Researcher: The target is a DUF1904 family protein from Odoribacteraceae: MPFFKFHFVEASRMAGVSRRMADRLQETIGCPREHIVFELIHSSVVEDVTIKSGNDWPYVEVDYFERPPEVQHEVAKVIYECLMAAGYQNSDVYFRYLTPENYYENGACLK

The starting design is a 73-residue minibinder: DEARAAMWEVQYQARRRGIRLSDDELDELARIFRELWRERRRENGGSDDSRLVARDFAEIIQELIEIVLEMHR

Predicted complex (target, then binder):
Amino acid sequence: MPFFKFHFVEASRMAGVSRRMADRLQETIGCPREHIVFELIHSSVVEDVTIKSGNDWPYVEVDYFERPPEVQHEVAKVIYECLMAAGYQNSDVYFRYLTPENYYENGACLK
Amino acid sequence: DEARAAMWEVQYQARRRGIRLSDDELDELARIFRELWRERRRENGGSDDSRLVARDFAEIIQELIEIVLEMHR
């Protein structure tokens, strides 16, 4: 089970690579396909009193139950390669680990 | 440790199917994971491509889910 949040990615570009990315991520993570959902986060950047839309350097937040380093490397590689295919030469990806004691579904702790 | 991480995902997928795994069941599944993982690591060694390692990890998770479903038939 993962959460993928893409910052500064245009929706049409993401749609163009989404099937390939979902297929590769499902294979890498080992979850049902319906667990692979890509959320697009729209935000503005304030840089010196100027408000900008950031679409030159996407960053991706991955929240999931931790995997071995090799699996994590592959997840990061898949995301980078698919963003490259979508036209983004630069991107950042970082991971945050969920645990059963910190996860609630319908108000019930997973643990 | 890899088994602990796998158990968190197995626990999550089991809950989506209405199954709450006991501590004893999680301990048994972790033991099974370690046996399967050791075998796969032996076959693939430390020089394994990360894509192959990721596939093997993912496949063991699916094997454990099948075991969970059998345990709760």

How does it sit?

Modeller: The structures are computed, and every effect on binding is an estimate from them, with no experimental test. On binder helix 1, Y12 nestles among target M1, H35, F65, Y103 and L110, while E9 and R16 form salt bridges with target R67 and E105, respectively. On binder helix 3, A54 meets target T28, V71 and E74, and F57 rests against target R67, P68 and V71.

Researcher: Binder A58, on helix 3, only grazes target E27 through G30. What does A58L do?

Modeller: The candidate ranks worse, so the parent sequence, the best design so far, stays. No reliable bound arrangement emerges. Leucine may be too large for the space.

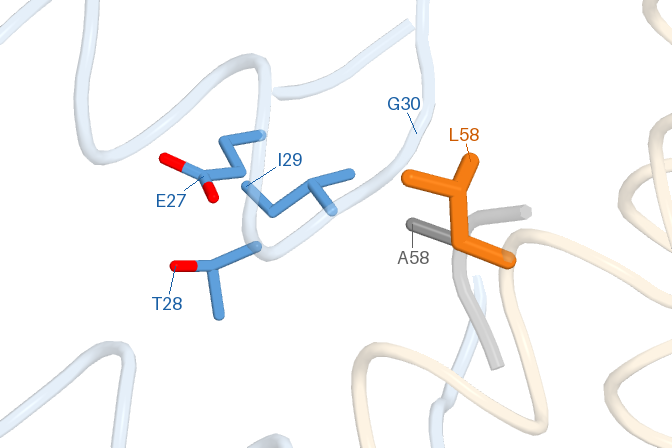
A58L beside target E27 through G30, with the old side chain gray, the new one orange and target residues blue. Each close-up shows one of several predicted models, with close polar atoms joined by dashes; a bond that most other predictions lack is treated as absent in the text.

Researcher: W8 on binder helix 1 lies against target F65, T99 and P100. What about W8D?

Modeller: Predicted affinity is about the same, and the swap is set aside. Aspartate keeps only the P100 contact. Elsewhere, binder R4 gains a salt bridge with target E66, while binder R51 loses its hydrogen bond to target E74. Gains and losses may cancel.

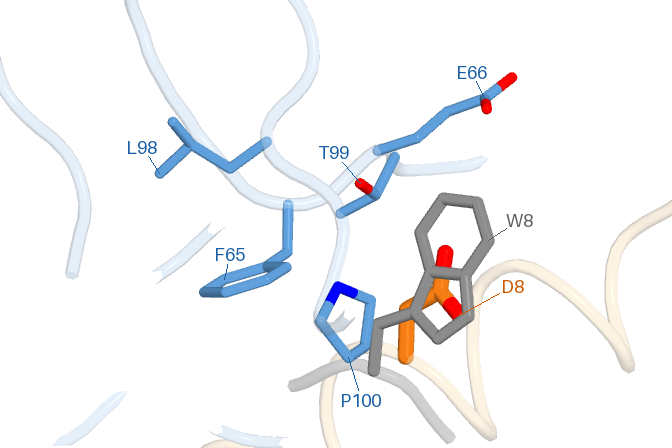
W8D near target F65, E66, T99 and P100.

Researcher: Binder R17, also on helix 1, has no lasting contact with the target. How does R17L fare?

Modeller: It ranks better and joins the parent sequence. Leucine has no consistent target partner either, so the contacts don't explain the gain.

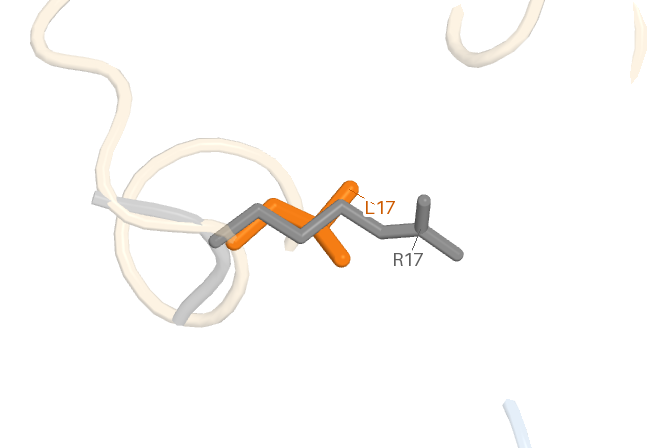
R17L, with no target residue near enough to draw.

Researcher: On the same helix, R15 leans on target L110 and hydrogen-bonds to the backbone of C109 and L110. And R15K?

Modeller: The predicted effect is neutral, so arginine stays. Lysine still touches target L110 but lacks the hydrogen bonds, which suggests they add little.

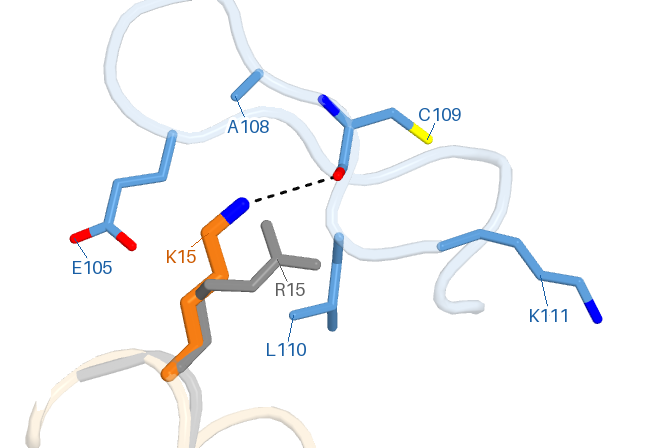
R15K near target C109, L110 and K111.

Researcher: Binder Y12 touches target M1, H35, F65, Y103 and L110. What happens with Y12L?

Modeller: Predicted affinity is lower, and tyrosine stays. The binder's placement becomes uncertain. Leucine is hydrophobic, but probably cannot span this patch as the aromatic ring does.

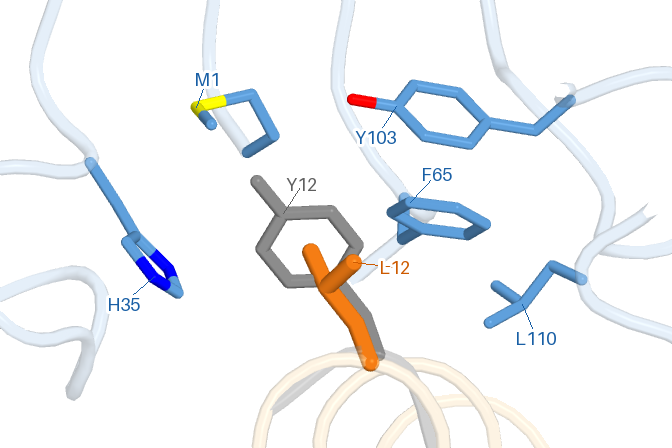
Y12L among target M1, H35, F65, Y103 and L110.

Researcher: And Y12Q, in that same patch?

Modeller: This candidate is predicted to bind worse and is dropped. It has no dependable pose to inspect. With leucine also falling short, the likely need is for tyrosine's broad ring, beyond polarity or hydrophobicity alone.

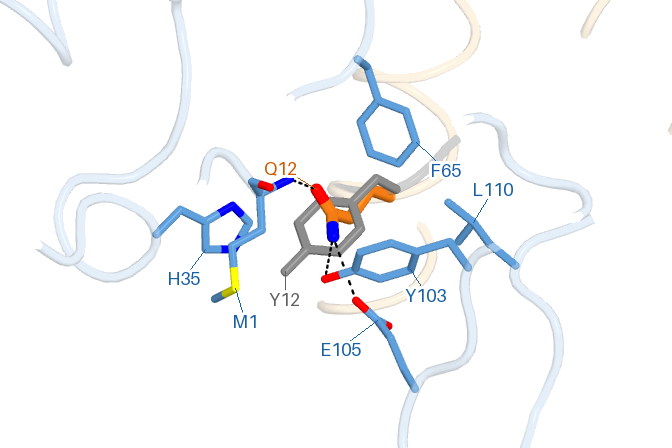
Y12Q among target M1, H35, F65, Y103, E105 and L110.

Researcher: I61 on binder helix 3 brushes target I29 and G30. What about changing it along with the tyrosine, as Y12Q/I61H?

Modeller: The pair ranks far worse and is discarded, with no clear placement on the target. Since Y12Q alone costs less, histidine appears to add a penalty.

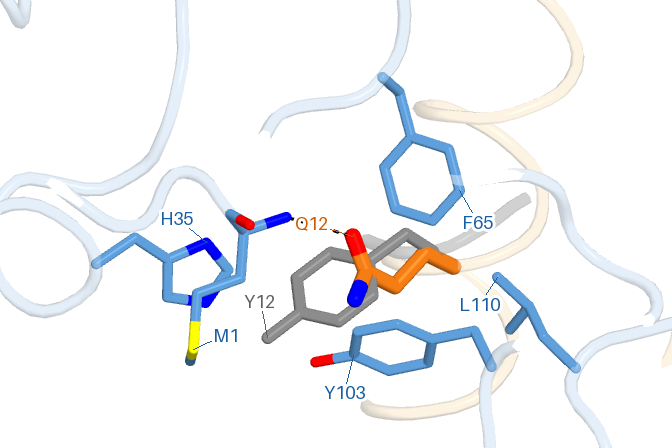
Y12Q with target M1, H35, F65, Y103 and L110.

Researcher: Binder A54 sits against target T28, V71 and E74. What does A54G do?

Modeller: Predicted affinity is far lower, so alanine stays. The bound arrangement is unresolved. Glycine removes the methyl group that fits against the target's helices and makes the backbone more flexible, and either could matter.

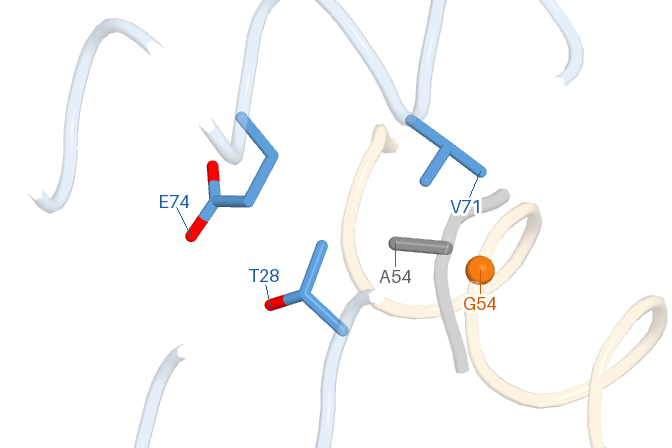
A54G facing target T28, V71 and E74.

Researcher: On binder helix 1, W8 touches target F65, T99 and P100, and Q11 currently touches target L110. How does W8D/Q11R fare?

Modeller: It ranks about level with the parent sequence and is not adopted. Binder D8 contacts target F65 and P100, and R11 reaches target P100, L110 and K111. The hydrogen bond to the target M1 backbone passes from binder E9 to Y12. Arginine's wider reach brings no evident benefit here.

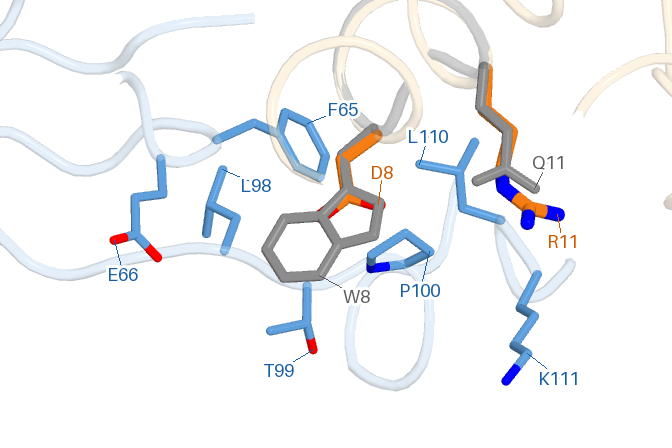
W8D/Q11R near target F65, T99, P100, L110 and K111.

Researcher: What about I61R, where the binder's isoleucine skims target I29 and G30?

Modeller: The predicted effect is strongly negative, and the swap is rejected. No trustworthy pose remains. Isoleucine contributes little direct contact, so it may support the binder's own fold, where a charge could be costly.

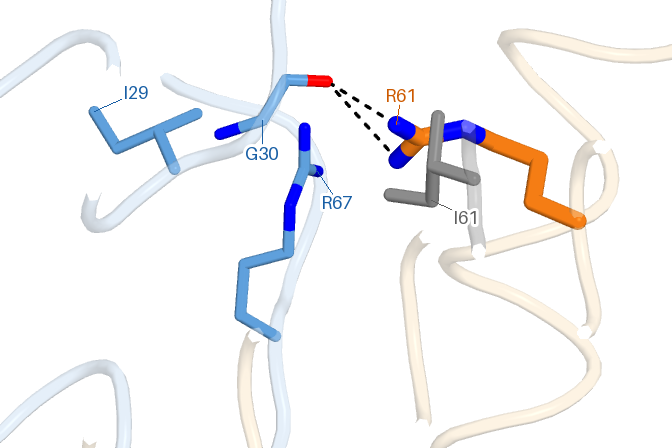
I61R near target I29, G30 and R67.

Researcher: A5 on binder helix 1 just reaches target E66 and R67. What does A5L give?

Modeller: The modelled interface improves, and A5L joins R17L in the parent sequence. Leucine lies against target E66, R67 and P68, although some contacts elsewhere lapse, including binder Q11 with target L110. It probably covers the proline and the nonpolar stems of the charged residues better than alanine can.

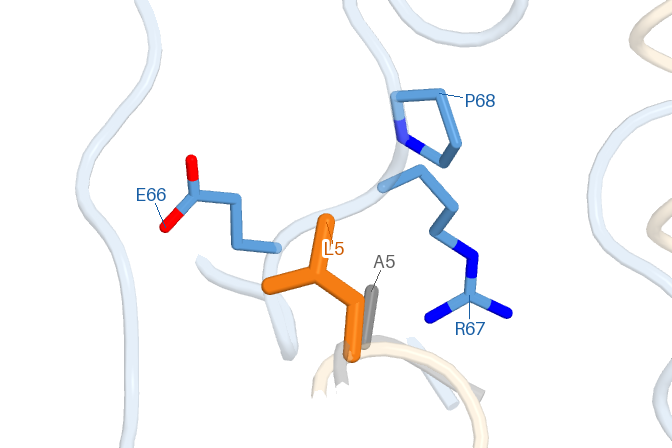
A5L beside target E66, R67 and P68.

Researcher: Further along that helix, Q13 hydrogen-bonds to the target G30 backbone and touches C31 and P32. Binder R16 touches target H35 and pairs with E105. What about Q13L/R16P?

Modeller: It is predicted to bind far worse, and neither swap is kept. The binder cannot be placed reliably. Leucine cannot make glutamine's hydrogen bond, while proline removes the charge and may distort the helix, but their shares cannot be separated.

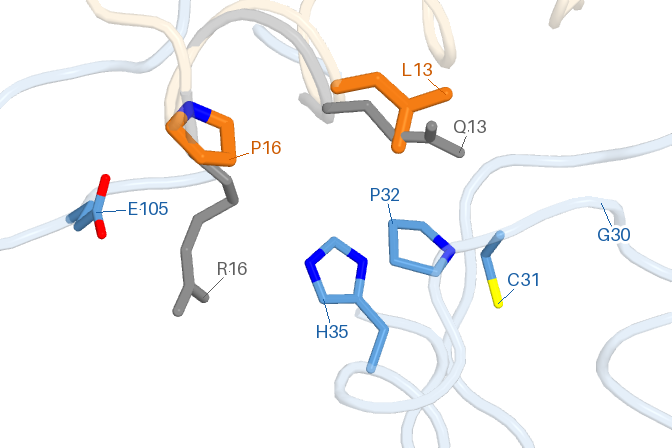
Q13L/R16P near target G30, C31, P32, H35 and E105.

Researcher: And I61D, at the binder's light contact with target I29 and G30?

Modeller: The modelled interface deteriorates, so isoleucine stays. Aspartate makes no persistent target contact, binder Q13 loses its hydrogen bond to target G30, and binder R16 leaves target H35. With both charges disfavored, position 61 seems to need a hydrophobic side chain.

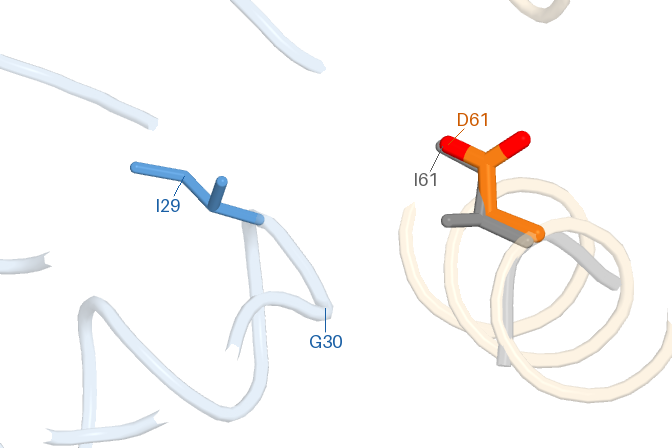
I61D near target I29 and G30.

Researcher: Binder Q11 now touches target P100, while W8 still meets target F65, T99 and P100. What does W8D/Q11R do on this parent sequence?

Modeller: Predicted affinity is higher, and both swaps are carried forward. As before, binder D8 contacts target F65 and P100, and R11 contacts target P100, L110 and K111. The parent differs from the earlier attempt only by A5L, so the pair's value appears to depend on it. Perhaps arginine restores the contact with target L110 that lapses with A5L, though neither swap is isolated here.

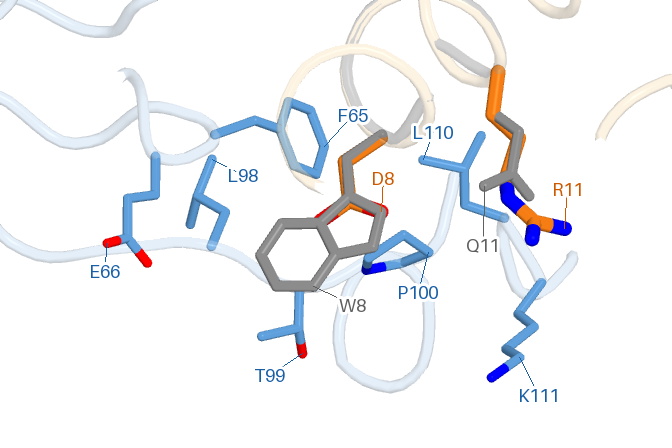
W8D/Q11R beside target F65, T99, P100, L110 and K111.

Researcher: I60 and Q62, on binder helix 3, have no regular target partners. How does I60T/Q62L fare?

Modeller: The predicted effect is positive, and both enter the parent sequence. Binder L62 settles against target G30, T60 stays off the interface, and the backbone of binder R51 gains a hydrogen bond to target E74. The new packing may help, but either swap could be responsible.

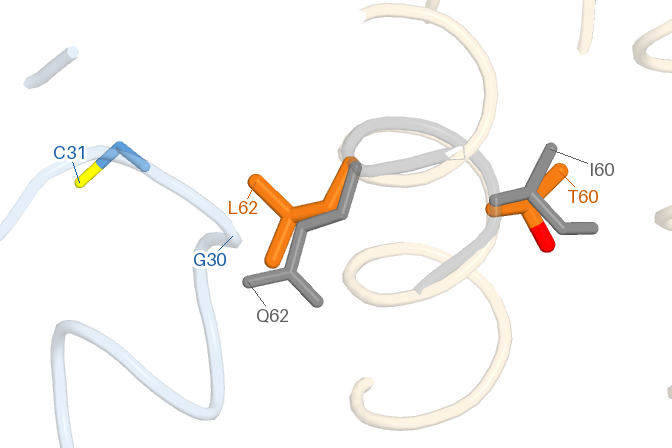
I60T/Q62L with target G30 and C31.

Researcher: What about A58V, where the binder's alanine lightly meets target E27 through G30?

Modeller: It ranks far worse, and alanine stays. Valine presses against target T28, I29 and G30, while binder R51 loses its hydrogen bond to target E74 and binder A54 loses contact with that glutamate. Together with A58L, this suggests that extra bulk disturbs the seating of helix 3, even when it adds contacts.

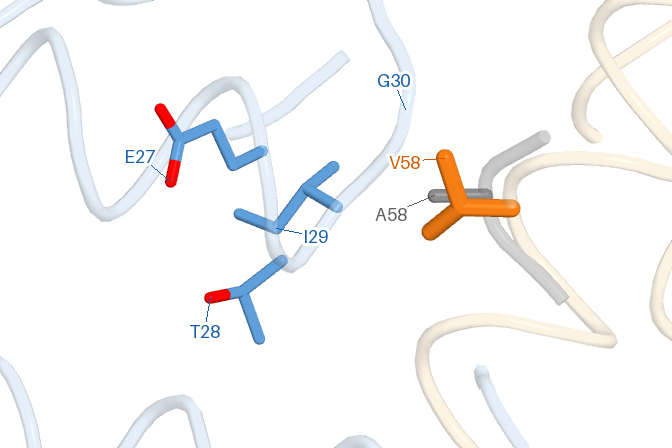
A58V beside target E27 through G30.

Researcher: Which design is best overall?

Modeller: The one carrying A5L/W8D/Q11R/R17L/I60T/Q62L ranks far better than the start, and its interface is predicted with confidence: DEARLAMDEVRYQARRLGIRLSDDELDELARIFRELWRERRRENGGSDDSRLVARDFAETILELIEIVLEMHR

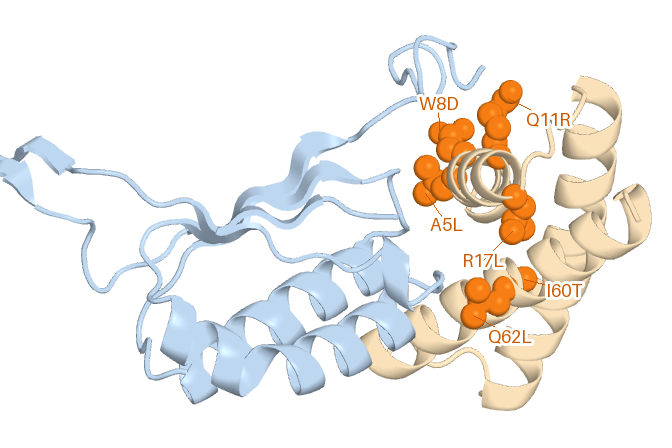
The final complex, with the target pale blue, the binder pale orange and side chains that differ from the start as orange spheres.

Researcher: What does this target want from a binder?

Modeller: On binder helix 1, the predictions favor tyrosine at 12 for the patch around target F65 and Y103, and leucine at 5 against target E66 through P68. With that leucine present, they favor aspartate at 8 paired with arginine at 11. Binder E9, Q13 and R16 supply polar links to target R67, G30 and E105, respectively, though their individual worth is unknown. Position 15 tolerates lysine as well as arginine.

On binder helix 3, the predictions favor alanine at 54 and 58, isoleucine at 61, and threonine at 60 together with leucine at 62. Binder F57, never varied, provides aromatic packing against target R67, P68 and V71. Away from direct contact, leucine is preferred to arginine at binder position 17.

The predictions argue against replacing the binder's ring at 12 with leucine or glutamine, glycine at 54, added bulk at 58, charge and probably histidine at 61, and the Q13L/R16P combination.